Designing a minibinder against a DUF4241 domain-containing protein

The target is a DUF4241 domain-containing protein from Nocardioidaceae.

Target sequence: MRKPGYFATFRGTDYEVHILGRTWVEIRPDAVKGDLRRDFPGAIEYGSDDGRPWLRLPEDALDRYYSVRVNATWYGEPVWVEGIGDDGLIGIGYLGSSDFARTHGLRGQEREGFFGEVPEAELSEIRVTEKDLL

Starting binder sequence: MSVKEVLKREIKLLLARKGIPPEEVAEALEKKHPNIEVLMSSEGRYVVYKFVDEKTGEEYLEIRLSKALVEKIERSLGDTPADLEDFL

Predicted complex (target, then binder):
Amino acid sequence: MRKPGYFATFRGTDYEVHILGRTWVEIRPDAVKGDLRRDFPGAIEYGSDDGRPWLRLPEDALDRYYSVRVNATWYGEPVWVEGIGDDGLIGIGYLGSSDFARTHGLRGQEREGFFGEVPEAELSEIRVTEKDLL
Amino acid sequence: MSVKEVLKREIKLLLARKGIPPEEVAEALEKKHPNIEVLMSSEGRYVVYKFVDEKTGEEYLEIRLSKALVEKIERSLGDTPADLEDFL
């Protein structure tokens, strides 16, 4: 399952974007093998939160900058993927009827939409859409 | 993302429901805070917009919208502006 969100390619590697700025992106590498400034030269800013590094790359330093949206079918209804949980359940959103949502255990309300966590096996017709932002 | 873009796209329904034109709010914010920028991030089921001074980092305002509400707003902007009432 592709993770929906925003992504930036820097020197051939994809990173999840954690903060979208006006002309820059913040990424948070999971592991730093060397000096952060050596591994990511030309960043606008470097930092660390609780020992977890972060840095802000200018958009013009990226090979690619794009969004990922994931749509699917769940019990014959159109849904979208909001995220992938640590337990492997898929967070979904649904903008259809309250009757369907109640019957299938979704939370929320019709005005603001419904949501829930479901097994990946219950999703079908999965469609990934990428949109370049450069 | 610019202040105007965020207000027109992401929180338009909230402002429209209160009868506040998003363009006028954006212009007022940019006039009062010339270095304002918007930082967008995700926190669980919410999209978070922080309005900050780009030079000092001072936060002026934070708006949180559920991801379902953001999706509903984005689908409305892709169709017709006349569909705003359906989301409010």
């Amino acid at each position: 399952m592709r993770k929906p969100g925003y992504f930036a390619t820097f020197r051939g590697t994809d990173y999840e974007v954690h903060i979208l700025g006006r002309t820059w992106v913040e990424i948070r590498p999971d592991a730093v093998k060397g000096d952060l400034r050596r591994d990511f030269p030309g960043a606008i800013e470097y930092g660390s939160d609780d020992g977890r590094p972060w840095l802000r790359l200018p958009e013009d330093a990226l090979d690619r900058y794009y969004s990922v949206r994931v749509n699917a079918t769940w019990y014959g209804e159109p849904v979208w993927v909001e995220g992938i949980g640590d337990d492997g359940l898929i967070g979904i959103g649904y903008l259809g009827s309250s009757d369907f949502a109640r019957t299938h255990g979704l939370r929320g309300q019709e005005r603001e939409g419904f949501f829930g966590e479901v097994p990946e096996a219950e999703l079908s017709e999965i469609r990934v859409t990428e949109k370049d932002l450069l | 993302m610019s202040v105007k873009e965020v207000l027109k796209r992401e929180i338009k329904l909230l402002l429209a429901r209160k009868g506040i034109p998003p363009e006028e709010v954006a212009e007022a914010l940019e006039k009062k805070h010339p270095n304002i920028e918007v930082l967008m991030s995700s926190e669980g089921r919410y999209v978070v917009y922080k309005f900050v001074d780009e030079k000092t980092g001072e936060e002026y305002l934070e708006i949180r919208l559920s991801k379902a509400l953001v999706e509903k707003i984005e689908r409305s902007l892709g169709d017709t502006p006349a569909d705003l009432e359906d989301f409010l």

All structures and binding outcomes here are computed predictions, not laboratory measurements.

1. What do R45D, K67F and E71L do to the starting binder? The calculation strongly disfavors this mutant and cannot place it reliably. Originally, loop residue R45 forms a salt bridge with target E82, while in helix 3, K67 lies against target E82 and E71 pairs with target R69. Removing these complementary charges and putting an acid near target E82 may be responsible, but the effects cannot be separated.

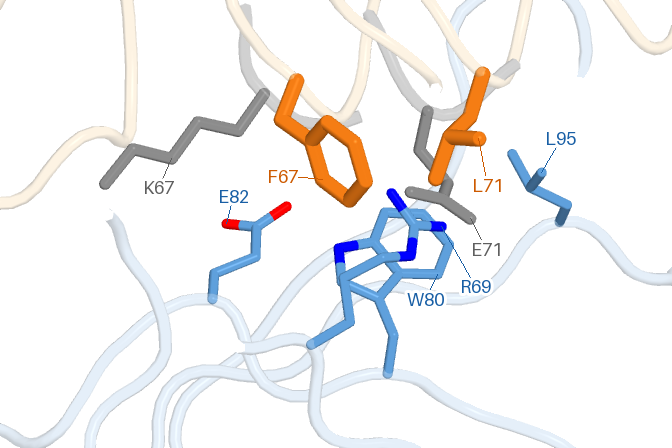
K67F and E71L, overlaid on the earlier design's pose, near target R69, W80, E82 and L95, with old side chains gray, new ones orange and target residues blue. Here and below, any dashes link polar atoms that lie close in one sampled model; the text counts only contacts that most of the models share.

2. How does K67I fare alone? It comes out far behind in the prediction, with no dependable binding arrangement. A long, positive lysine plausibly suits the acidic target E82 better than a branched, nonpolar isoleucine.

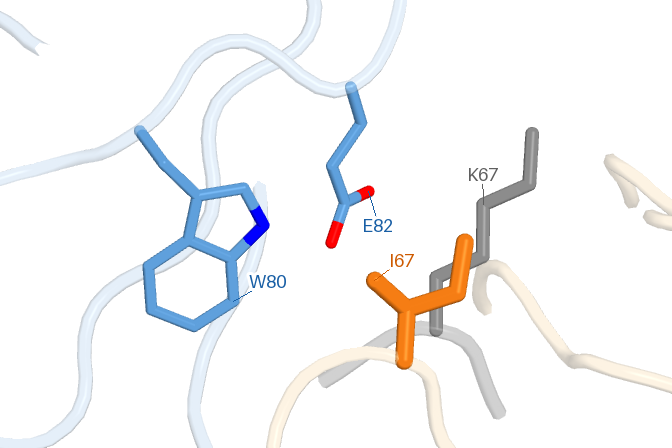
K67I beside target W80 and E82.

3. What follows from R45L, E54G and E71Q? The mutant is heavily disfavored. Binder L45 keeps contact with target F115, and Q71 with target W80, but both positions lose their salt bridges. Loop position 54 loses a marginal contact with target R22. Binder K67 now pairs with target E82, which apparently does not make up for the combined losses.

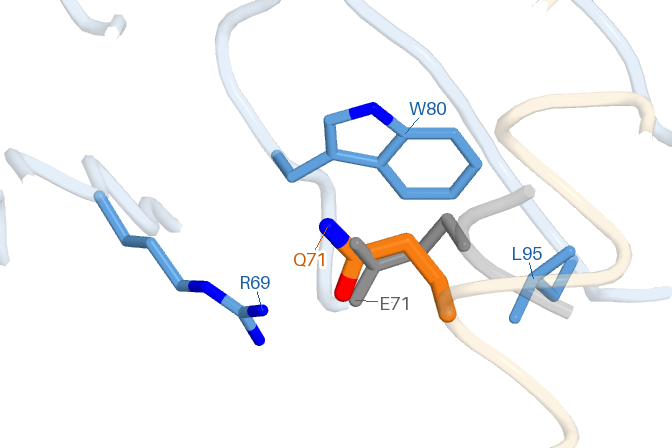
E71Q with target R69, W80 and L95.

4. What if E71R reverses a charge in helix 3? The prediction is about level, and the starting binder remains the running best. The arginine trades the salt bridge for a like charge near target R69, yet rests against that residue and target W80 and hydrogen-bonds to target N71. These contacts may offset the repulsion.

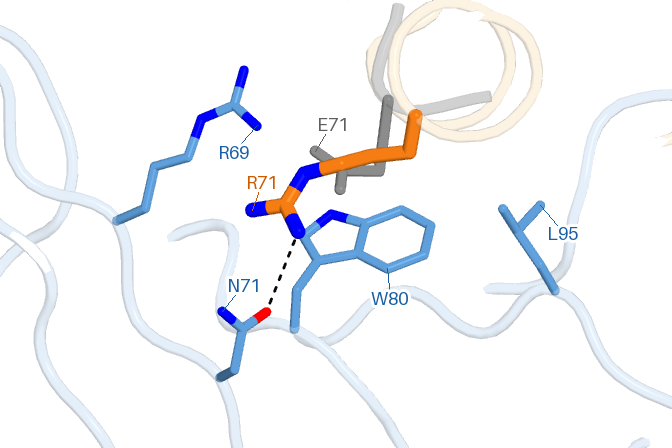
E71R among target R69, N71, W80 and L95.

5. What does A68G do in the same helix? It is favored by the calculation and becomes the running best. Alanine sits against target W80 and G113, whereas glycine only grazes the surface. Binder E71 now reaches target L95, and binder F87 reaches target E112, suggesting that losing the methyl group lets the binder settle more snugly.

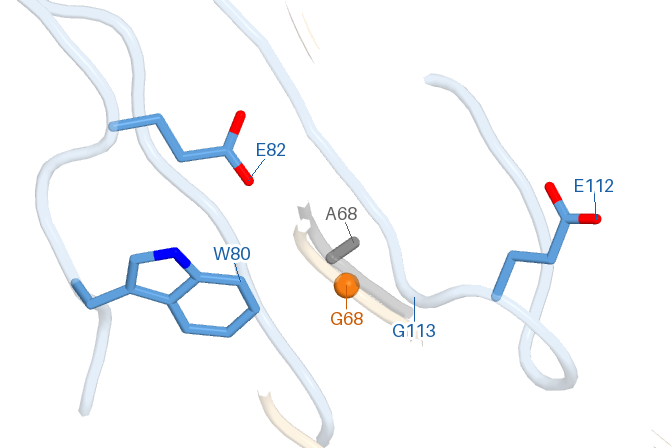
A68G with target W80, E82, E112 and G113.

6. How does the loop before strand 1 respond to P34N? The mutant falls far behind in the prediction. The backbone hydrogen bond from position 34 to target R22 disappears, the binder shifts, and its E23 loses target Y6 and K131. Proline's rigidity may hold this loop in a useful shape.

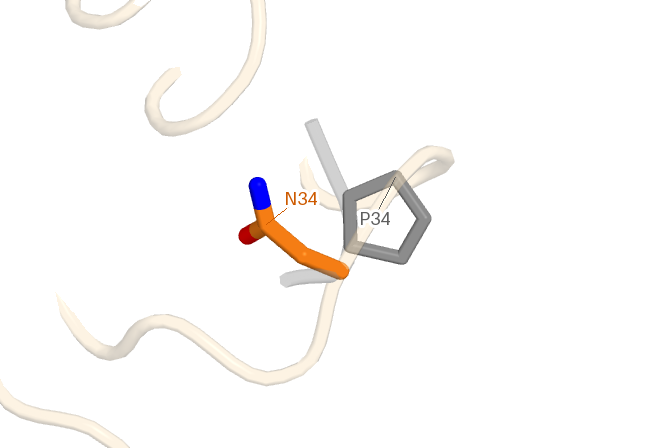
P34N, with the old binder overlaid on the new pose and no target residue near enough to draw.

7. What happens with R45W, G68H and D83W? The calculation strongly disfavors them and finds no convincing placement. In the running best, R45 pairs with target E82, loop residue D83 pairs with target R111, and G68 lies close to the target surface. Bulky rings could both break the charge pairs and crowd the interface, though none is tested alone.

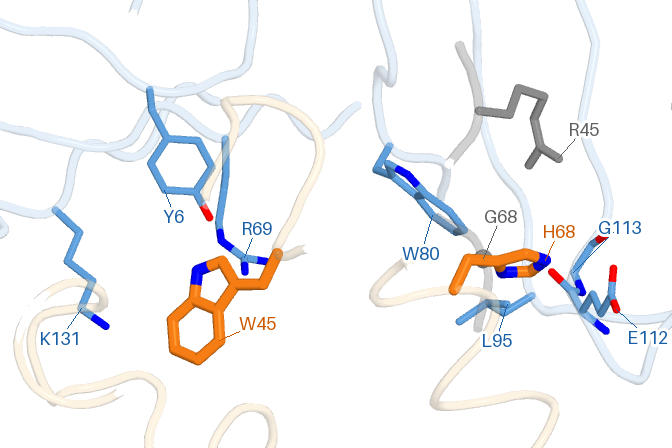
G68H and R45W, overlaid on the earlier design's pose, with target residues including W80, L95, E112 and G113.

8. What does E37W do in strand 1? The prediction hardly moves, and the substitution is not kept. Glutamate hydrogen-bonds to target W24 and the backbone of target R22, while tryptophan simply leans on R22. Those bonds appear dispensable, or the ring's contact replaces them.

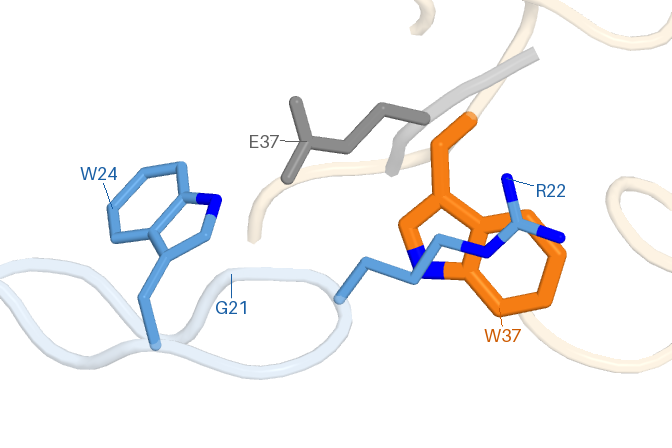
E37W beside target G21, R22 and W24.

9. How do S42N, K72L and E74D fare together? They come out level with the running best, which stays. In strand 1, position 42 remains peripheral. In helix 3, L72 still contacts target L95 but loses lysine's hydrogen bond to the backbone of target R111, and the shorter D74 scarcely reaches target R69. Binder E30 gains a salt bridge with target R22, perhaps compensating.

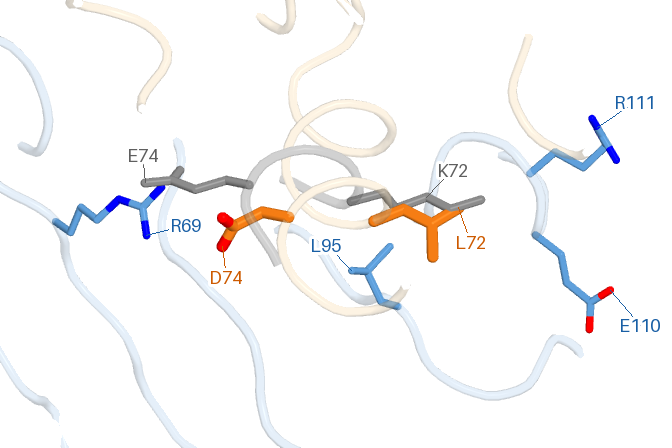
K72L and E74D with target R69, L95, E110 and R111.

10. What about R45K? The calculation shows no clear preference, so arginine stays. Lysine only brushes target E82 and F115, without the salt bridge. Since aspartate, leucine and tryptophan all appear in strongly disfavored mutants, positive charge may matter more here than exact pairing, although those mutants carry other substitutions.

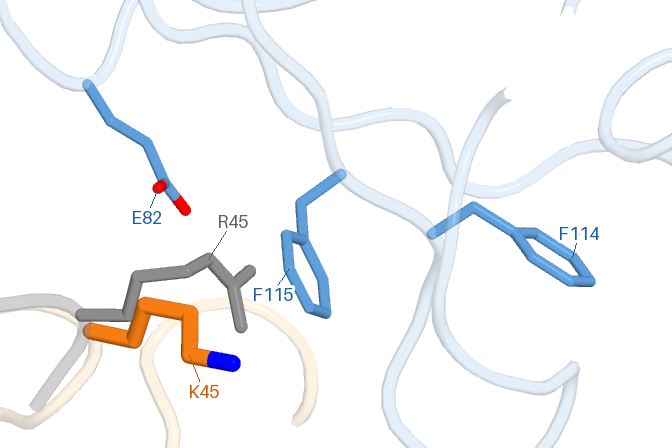
R45K near target E82, F114 and F115.

11. What comes of R17E, E71R and P81D? The mutant comes out ahead in the prediction, and all three substitutions join A68G in the running best. Binder R71 again lies against target R69 and W80 and hydrogen-bonds to target N71. Position 17 in helix 1 and loop position 81 make no lasting target contact before or after. Elsewhere, binder E30 pairs with target R22 and binder L39 meets target I19. E71R alone was neutral in the starting binder, so no single substitution can be credited.

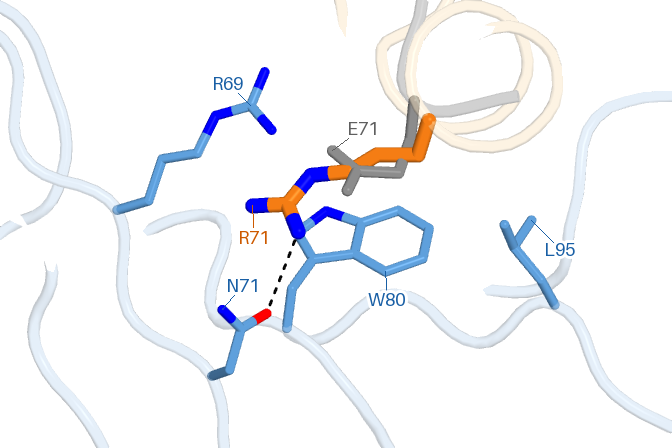
E71R with target R69, N71, W80 and L95.

12. What does A26I do in helix 2? The prediction is essentially unchanged, and alanine stays. Isoleucine reaches target L20, G21 and R22, where alanine has no regular contact. Binder S42 meanwhile loses target Y6, so the extra contact may merely redistribute the fit.

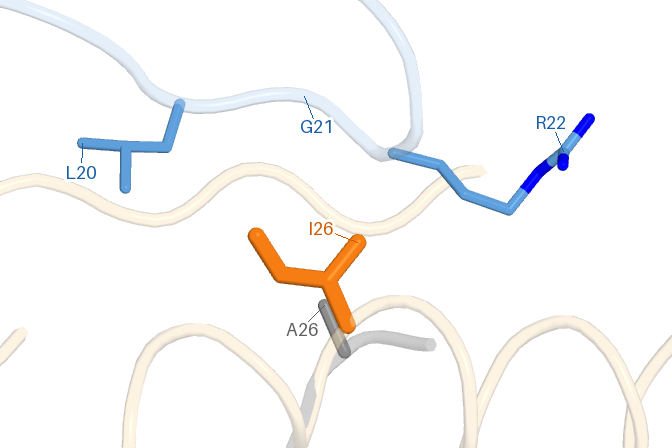
A26I with target L20, G21 and R22.

13. How does S42V fare in strand 1? It is neither favored nor disfavored, and is not adopted. Serine and valine both rest against target Y6, suggesting that the hydroxyl is unnecessary.

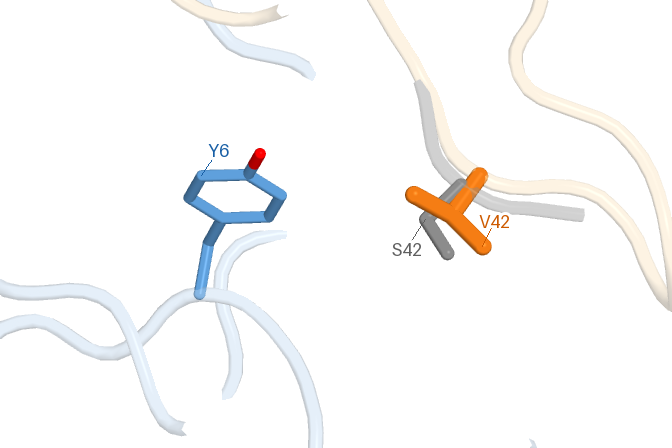
S42V beside target Y6.

14. What does A82I do in the binder's final loop? The calculation finds little difference, and the running best stands. Neither side chain makes sustained contact with the target, which probably explains the indifference.

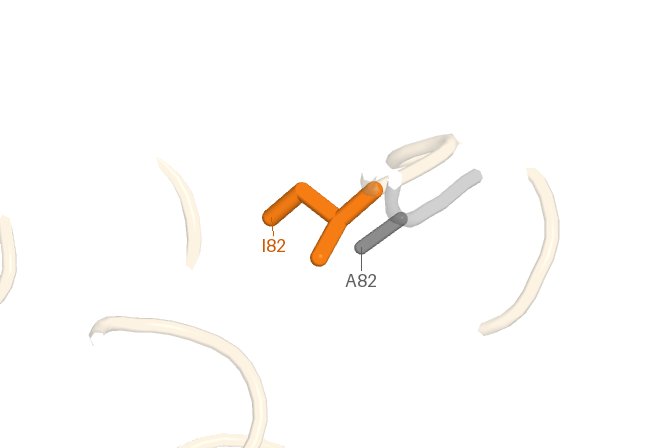
A82I, with no target residue near enough to draw.

15. What happens with R75M in helix 3? The mutant comes out about even and is not kept. Arginine lies along target L95 and hydrogen-bonds to its backbone, whereas methionine only skims it. Binder R71 gains contact with target L95, possibly covering the loss.

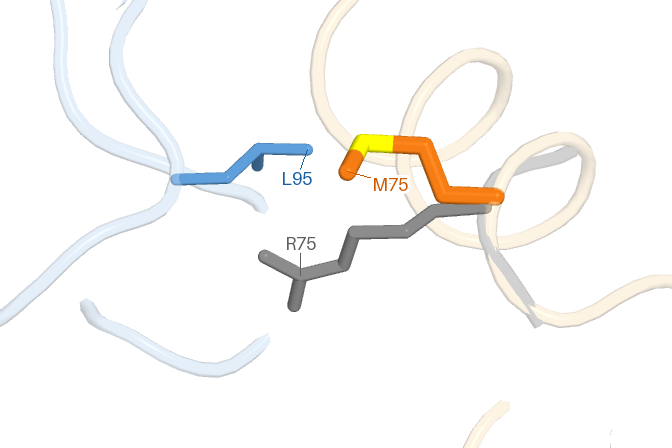
R75M beside target L95.

16. What follows from H33N, L69V and F87Y? The calculation disfavors them by a wide margin. Loop positions 33 and 87 have no persistent target contact in either design, while V69 in helix 3 presses against target E112, which leucine only grazes. The binder shifts, and its E23 again loses target Y6 and K131. Which substitution causes this is unclear.

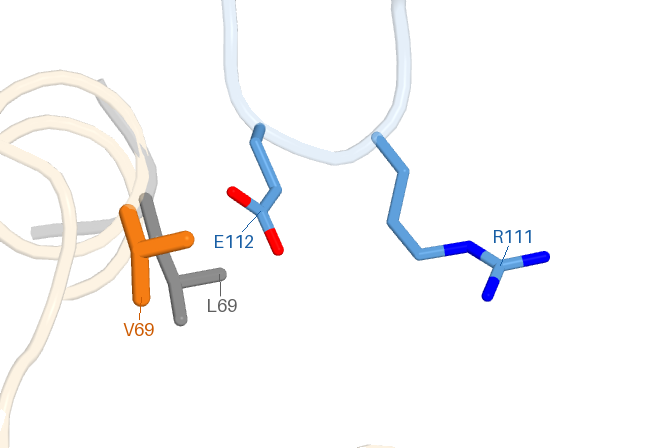
L69V near target R111 and E112.

17. How do V25M, S42V and L69V fare? They come out behind in the prediction and are not kept. Position 25 in helix 2 stays off the target, V42 slips from target Y6, and V69 again meets target E112. S42V alone was neutral, so suspicion falls on the others. L69V recurs in disfavored mutants, and valine suits helices less well than leucine, but it is never isolated.

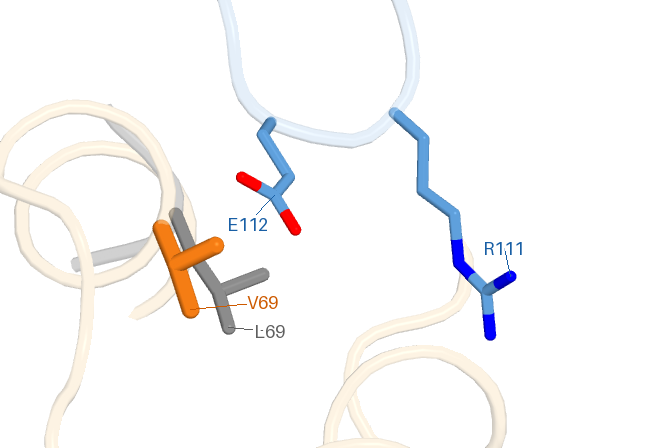
L69V with target R111 and E112.

The best design overall is mutant 11, carrying R17E, A68G, E71R and P81D. It comes out far ahead of the starting binder in the prediction, with a confidently modelled interface.

Final binder sequence: MSVKEVLKREIKLLLAEKGIPPEEVAEALEKKHPNIEVLMSSEGRYVVYKFVDEKTGEEYLEIRLSKGLVRKIERSLGDTDADLEDFL

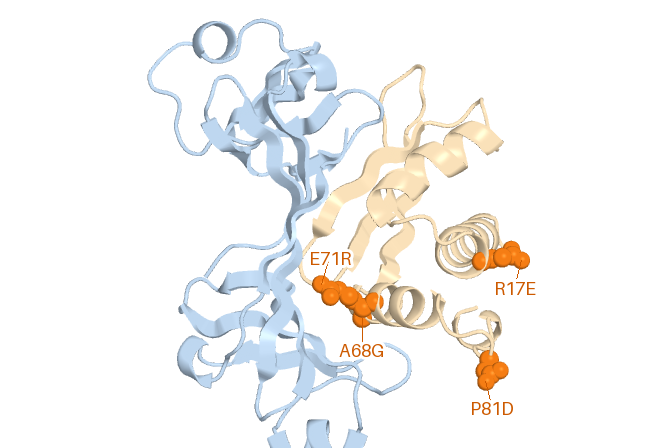
The final complex, with the target pale blue, the binder pale orange and side chains that differ from the start as orange spheres.

What does this target want from a binder? The predictions favor a strand with hydrophobic L39 and M40 against target Y6, I19, L20 and W24, and a backbone hydrogen bond from M40 to target L20. Acidic binder residues complement the basic ones nearby: E23 pairs with target K131 while contacting target Y6, and E30 pairs with target R22.

Along helix 3, the predictions favor lysine at 67, glycine at 68, and a long charged side chain at 71 against target W80. Binder K72 and R75 cover target L95 and E74 pairs with target R69, though these positions tolerate the replacements tried. A positive residue at binder 45 appears to suit target E82 and F115.

The calculations argue most directly against K67I and P34N. With less certainty, they also discourage removing the positive charge at binder 45, adding bulk at 68 or 83, and placing valine at 69.